# A minibinder against a Bermanella Sel1 repeat protein

Our target was a Sel1 repeat family protein from Bermanella, or possibly one domain of it: MKYRKTRIFVGIYVKKLGDLLLARCFYFIGRLLFKTGLAGWSEKIHHFSMRQLQRSADLGFQPALLLFGQILSYRGVTPMNKRRGIEYLATLAEQSVQAQFMLAEQLVHNKEVIIPNHNPLSLYQAAAEQGHAMAALRLSQAYKDGKWGAQQDLQLAQTWSERFHQHSRLQD

We began with this 73-residue minibinder: DLSEIDNYILLQGKYRGKYLKAYAEAEKILDPKKRKAAIKAAMEKALNDMAADPSLSEDKKIEVAYYRRRLKK

Computed backbone of the complex, before any changes:
Amino acid sequence: MKYRKTRIFVGIYVKKLGDLLLARCFYFIGRLLFKTGLAGWSEKIHHFSMRQLQRSADLGFQPALLLFGQILSYRGVTPMNKRRGIEYLATLAEQSVQAQFMLAEQLVHNKEVIIPNHNPLSLYQAAAEQGHAMAALRLSQAYKDGKWGAQQDLQLAQTWSERFHQHSRLQD
Amino acid sequence: DLSEIDNYILLQGKYRGKYLKAYAEAEKILDPKKRKAAIKAAMEKALNDMAADPSLSEDKKIEVAYYRRRLKK
């Protein structure tokens, strides 16, 4: 009993470590090919690069979730690929302020894609409260124009505009 | 990091096309430091050209100014 539970527990750790190492390898290879001119020279290299990023994202590697989620959501030709990209970003949103912002941007840009329990205003608010400068600018725009479920409120719009400038200076 | 992903939100029309061409050329550079500098320069040029466009909305002008400032780092 003791050895059986220990071997199962060690087996789970070894599998997780192996998945972590594979995810990093896939990400590095995919990112390198995507960032070099090689992907621009060959459709096969481009497709292979995307496949490696997808494998890394499917293993839960956060840099791949962010990069591949953005690529699919911005460049996806089909509605299904755009939805997949947005879902990768949603997976990361509870752990990443940048993913919260990017998810909100995608939901605004792709109004046809609906992800349960996610709306742009709430995501911009969460990111802006954590110091994300562009999210603060989006909130200012939302309250200025009454967008994304916000009721027009010019005082609140001015408050968030001031927060945008404050956050952007701190990022300098 | 202003990657080519950001160009779909920030850059529009002819400015995006010109940036993507310059990006593709910069990606051929083997020296990582020179390659990164060329990509940054391509984005700076695209943002500067777009900022000079009188048809840009006020919201987009503010956004472009923010990213132009970040790229100067």

The site was mostly helical. The binder's first helix lay against target Y74 and its neighbours, while its fourth covered a hydrophobic patch around target M134, L137 and F164, edged by charged residues. Every structure and outcome you will meet came from a model's prediction, with nothing measured at the bench.

## The fourth helix and target R138

Trial 1 combined R35E, E63K and K73V, and was expected to weaken the complex. Binder E63 had rested on target M134 and formed a salt bridge with R138, so lysine plausibly brought repulsion. Binder K73 had hydrogen-bonded to the backbone of target D172, which valine's side chain cannot do, and binder R35 had only grazed target K35. The model could not place the variant reliably, and no single mutation could be blamed.

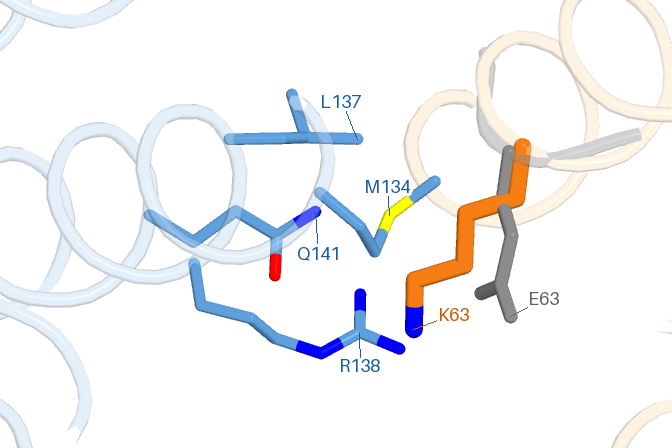
E63K is overlaid on the earlier pose near target M134 and R138, with the old side chain gray, the new one orange and target residues blue. Here and below, any dashes link polar atoms that lie close in one sampled model; the text counts only contacts that most of the models share.

Trial 2 made E63Y alone, and it lost to the starting design on predicted affinity. Again the binder's position was uncertain. Tyrosine offers hydrophobic surface but no negative charge, which suggested that pairing with target R138 mattered.

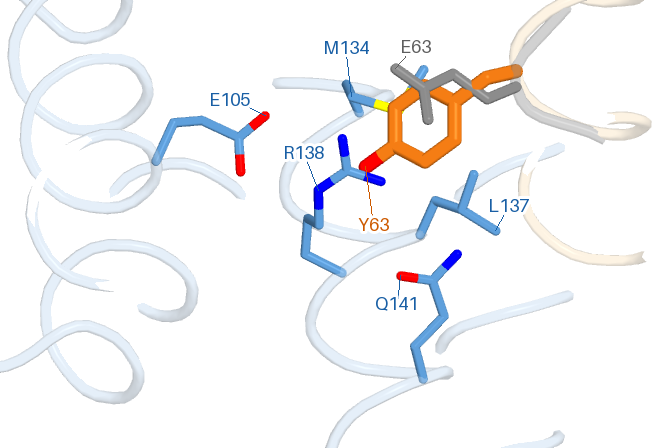
E63Y is overlaid on the earlier pose beside target M134, L137 and R138.

## The first and second helices

With S3E, I5L and I9D in trial 3, predicted affinity held about level. Binder L5 gave up isoleucine's contacts with target Q70, I71 and Y74, and binder D9 merely brushed Y74. Meanwhile, salt bridges formed from binder E3 to target R31 and K35, and from binder D6 to target R75. Charge pairing may have offset the lost packing. We kept the starting design.

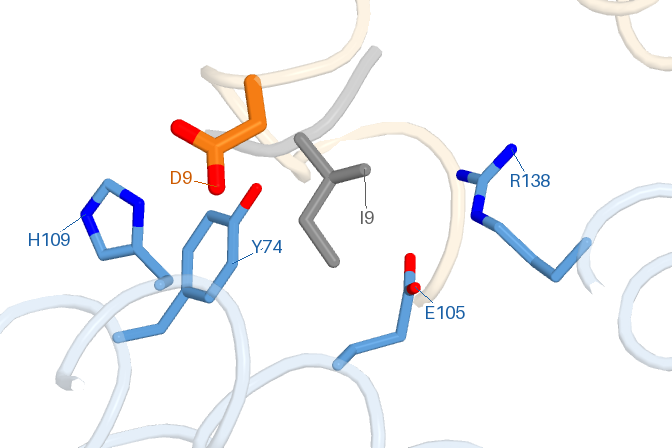
I9D is shown with target Y74, E105 and H109.

Trial 4, E27R, came out as affinity-enhancing in the prediction. The glutamate, on the binder's second helix, had hardly reached target F34 and G37. Arginine is longer and can donate hydrogen bonds, and it made one to the backbone of F34, a likely source of the gain. This became the best design so far.

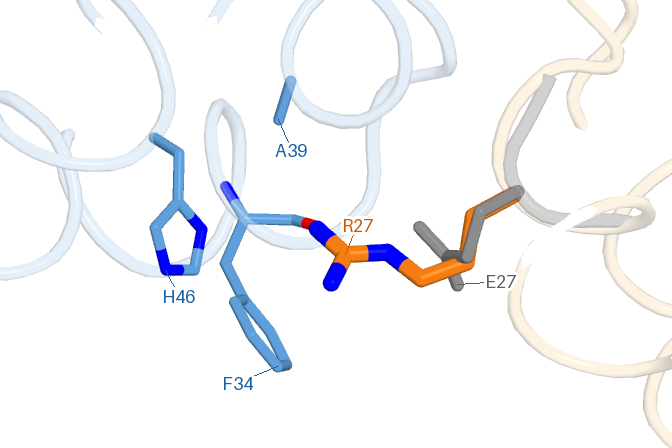
E27R is shown near target F34 and A39, with the old binder overlaid on the new pose.

## Around target Y74 and F164

Trial 5 brought N7W, I9N and Y66M, and was expected to weaken the complex greatly. Binder N7 had made no lasting contact, but binder I9 had leaned on target Y74 and H109. Binder Y66 had covered target A133, M134, F164 and S168 and hydrogen-bonded to Q171. No dependable pose emerged. Losing that ring was a plausible cause, though a polar residue at 9 or a bulky one at 7 could have contributed.

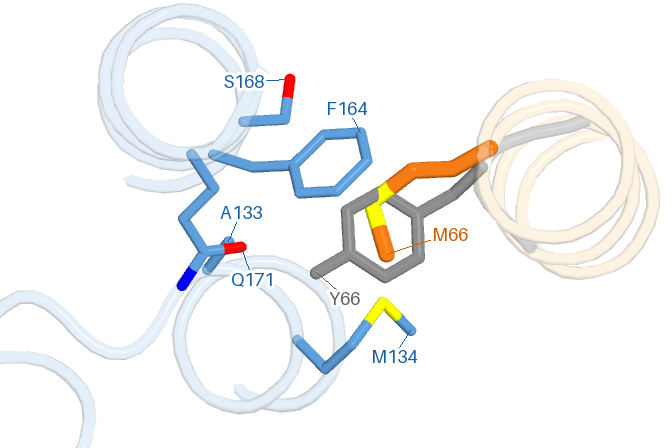
Y66M is shown among target A133, M134, F164, S168 and Q171.

## Near target G37 and the C-terminal edge

In trial 6, the R27Q, L30F and K36E variant fell behind the best design so far on predicted affinity. Binder Q27 hydrogen-bonded to the backbone of target G37 instead of F34. Binder F30 lost leucine's contact with G37, and binder position 36 stayed clear of the target. The shorter, neutral residue at 27 may have anchored less well, but this trial could not separate the causes.

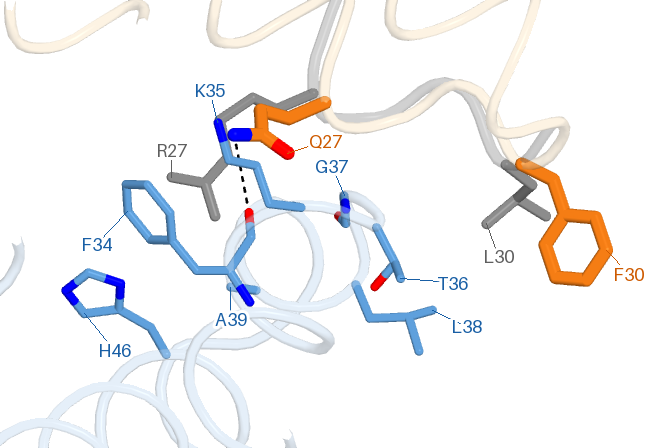
R27Q and L30F are shown along target F34 to A39.

For R70Q, in trial 7, computed affinity was essentially retained. Both residues only skimmed target Q171, the glutamine also brushing D172. Hydrogen bonds from binder R69 to target S168 and from binder K73 to target D172 disappeared too, so this edge seemed forgiving. The mutation was not kept.

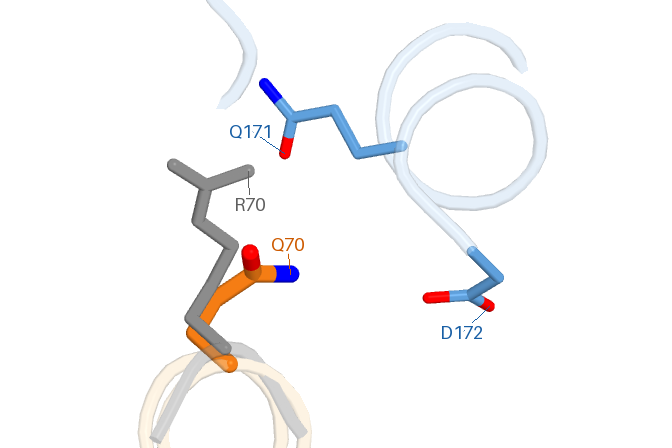
R70Q is shown beside target Q171 and D172.

Trial 8 took L30F alone, and the model rated it affinity-preserving. The binder's loop again lost its contact with target G37, and binder R27 came near the like-charged target R75, at no clear cost. That pointed to R27Q, K36E or the combination as the trouble in trial 6. Leucine stayed.

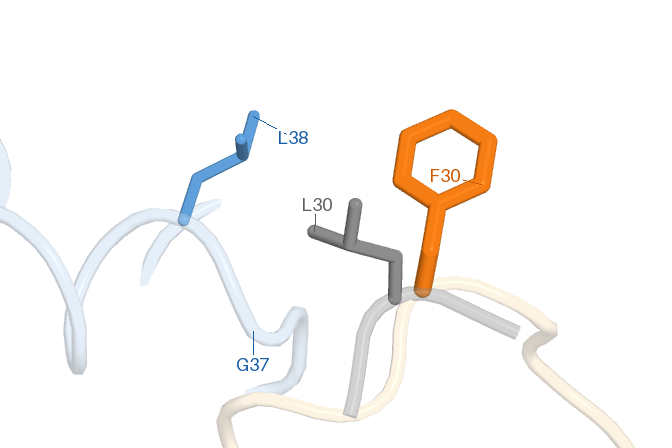
L30F is shown near target G37 and L38.

Trial 9 joined Y8A, R69K and R70F, and was expected to loosen the complex. Binder Y8 had lain against target Y74, which alanine scarcely reached. Binder K69 traded arginine's hydrogen bond to target S168 for a salt bridge with D172, and binder F70 made no lasting contact. Removing the aromatic surface at 8 was a reasonable suspect, though never tested alone.

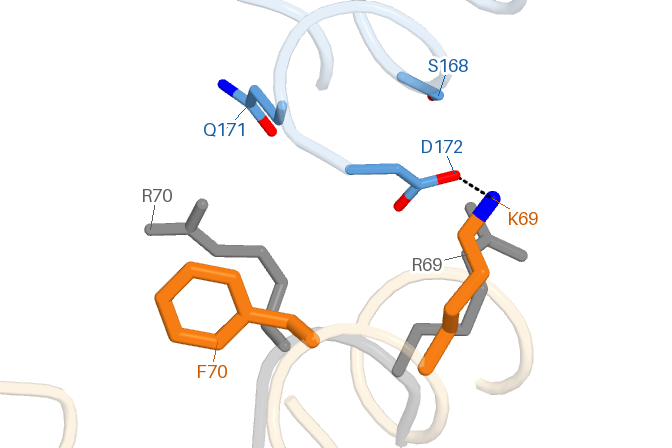
R69K and R70F are shown with target S168, Q171 and D172.

## The two ends of the binder

In trial 10, L2I tied with the best design so far on predicted affinity. Neither side chain, at the start of the binder's first helix, held on to the target, so reshaping it probably had little to act on. It was not adopted.

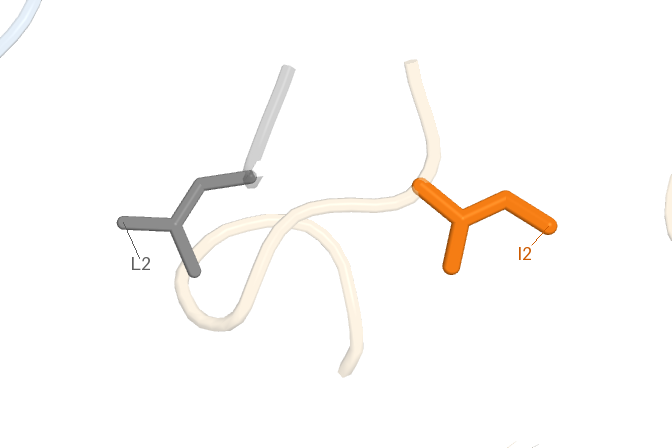
L2I is shown with the old binder overlaid on the new pose and no target residue close enough to draw.

With R69K alone, in trial 11, modelled affinity stayed about the same. The lysine again exchanged the hydrogen bond to target S168 for a salt bridge with D172, apparently an even trade. Trial 9's loss therefore more likely involved Y8A or R70F. We kept the arginine.

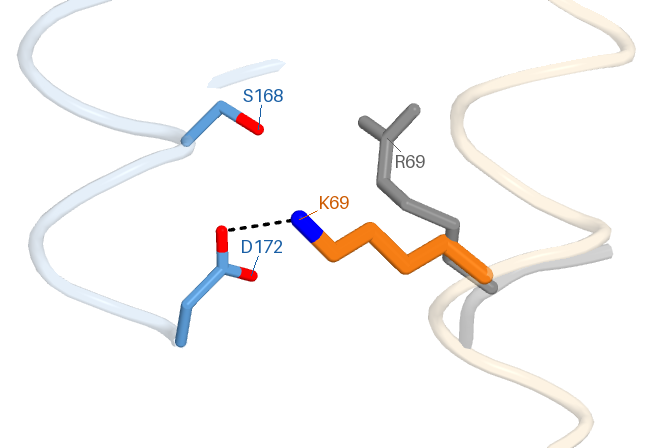
R69K is shown with target S168 and D172.

## From target K35 to R75

Trial 12 combined I29L, R35N and K73E, and was predicted to be strongly affinity-enhancing. The local contacts did not explain it. Binder L29 grazed target G37, as isoleucine had. Binder N35 gave up arginine's hydrogen bond to the backbone of target K35 and its contact with T36, while binder E73 lost lysine's hold on target D172.

But the whole pose shifted. Binder E4 now rested on target F101 and hydrogen-bonded to H132, and binder D6 paired with target R75, although binder I9 left target Y74. The gain may have come from this reseating, with no one mutation earning the credit. All three were carried forward in the new best design so far.

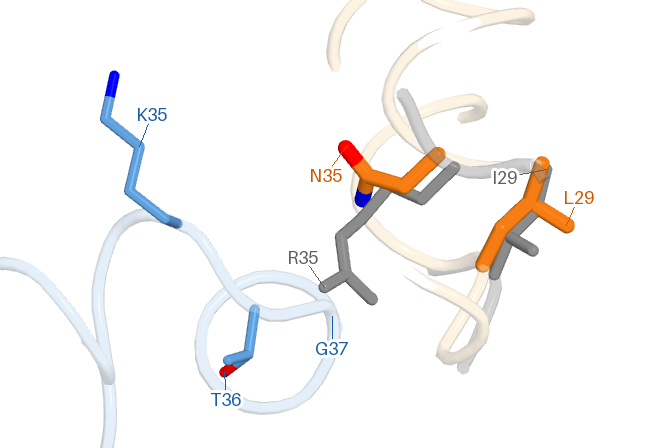
R35N and I29L are shown near target K35, T36 and G37.

Trial 13, R16Y, was expected to weaken the complex sharply. The arginine, on the binder's second helix, had hydrogen-bonded to the backbone of target Y74. Tyrosine made no lasting contact, and binder L30 also came away from target L38. A long, flexible donor probably reached that backbone where a rigid ring could not.

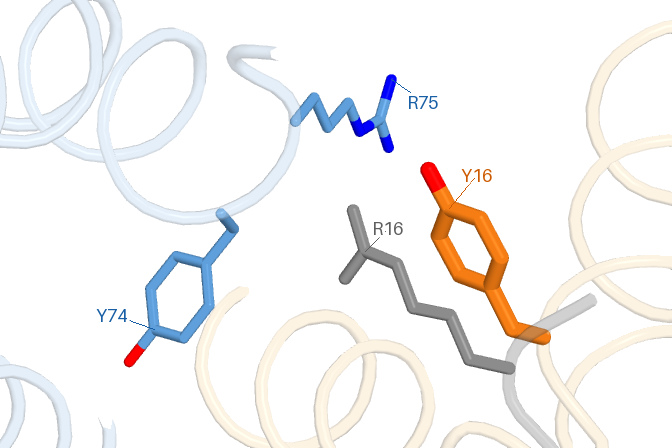
R16Y is shown beside target Y74 and R75.

In trial 14, the E4N, Y19F and K28R variant lost heavily to the best design so far on predicted affinity. Binder N4 let go of target F101 and H132, and binder F19 lost a faint contact with target R75. Binder R28 kept the backbone hydrogen bond to target W41, but lay against G40 instead of W41. Binder N7 also released target Q70 and Y74, while binder I9 returned to Y74. The first helix seemed to have slipped, perhaps because asparagine lacked glutamate's reach and charge, though E4N was not isolated.

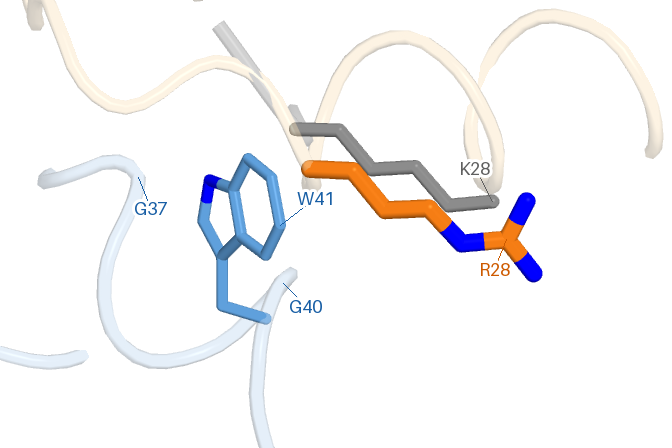
K28R is shown with target G37, G40 and W41.

For D6E, in trial 15, predicted affinity was about unchanged. Either acid formed the salt bridge with target R75, suggesting that charge mattered more than length. Binder L10, R27 and L30 shed some packing without evident penalty. Aspartate stayed.

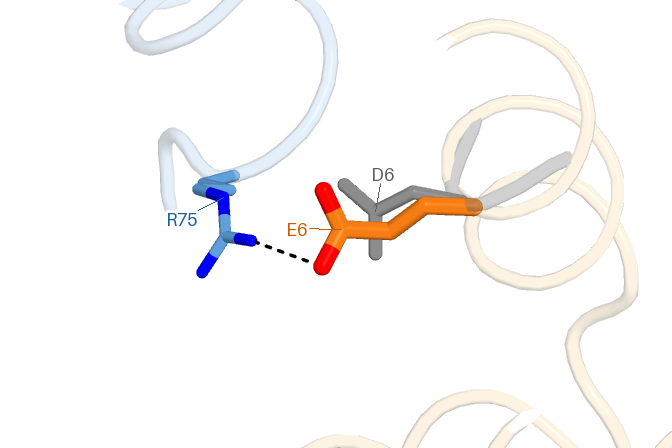
D6E is shown with target R75.

Trial 16, with L11N, K14R and L29I, was modelled as affinity-preserving. Binder N11 kept leucine's contacts with target Y74 and H109 and added a hydrogen bond to Q106. Binder position 14 remained clear of the target, and 29 still grazed target G37. Elsewhere, binder N7 lost packing against target Q70 and binder R69 its bond to target S168, perhaps cancelling any gain. These mutations were not kept.

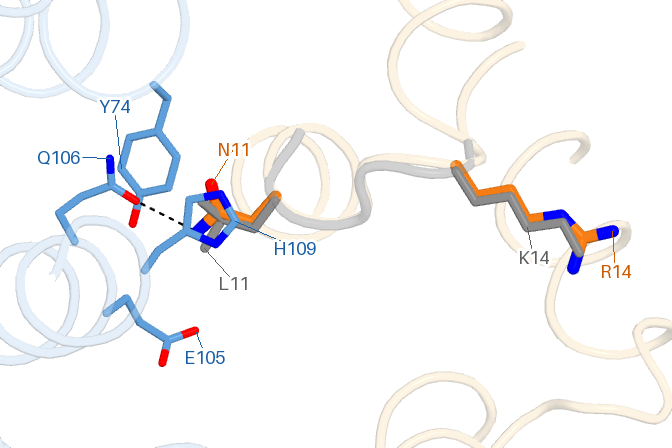
L11N and K14R are shown with target Y74, Q106 and H109.

## What this target wants

The overall best came from trial 12. It carried E27R, I29L, R35N and K73E, and was predicted to bind far better than the start, with a confidently modelled interface: DLSEIDNYILLQGKYRGKYLKAYAEARKLLDPKKNKAAIKAAMEKALNDMAADPSLSEDKKIEVAYYRRRLKE

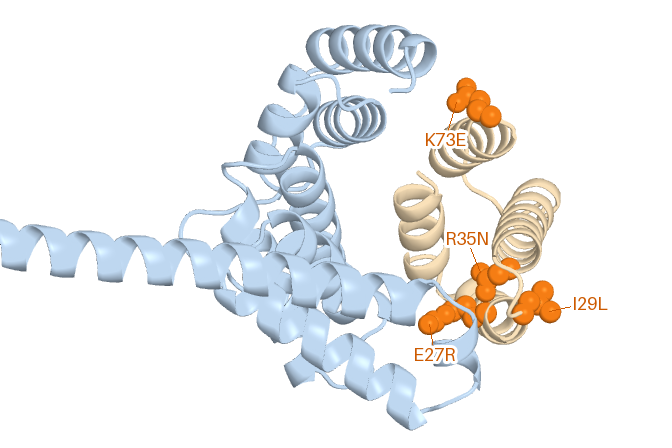
The whole final complex is shown with the target pale blue, the binder pale orange and the side chains that differ from the start as orange spheres.

So what did the predictions favor? The clearest evidence, from single mutations, was for an acid at binder 63 facing target R138, and arginines at binder 16 and 27 reaching the backbone of target Y74 and F34.

With less direct support, they favored glutamate at binder 4 against target F101 and H132, either acid at binder 6 for target R75, and tyrosine at binder 66 over target M134 and F164. Binder I62 and Y67 added hydrophobic cover there, and binder K28 held target W41.

Binder positions 2, 30, 69 and 70 tolerated the substitutions tried alone. The predictions argued against tyrosine at 16 or 63, against returning to glutamate at 27 and, more tentatively, against a positive charge at 63, shortening E4 or stripping the rings from Y8 and Y66.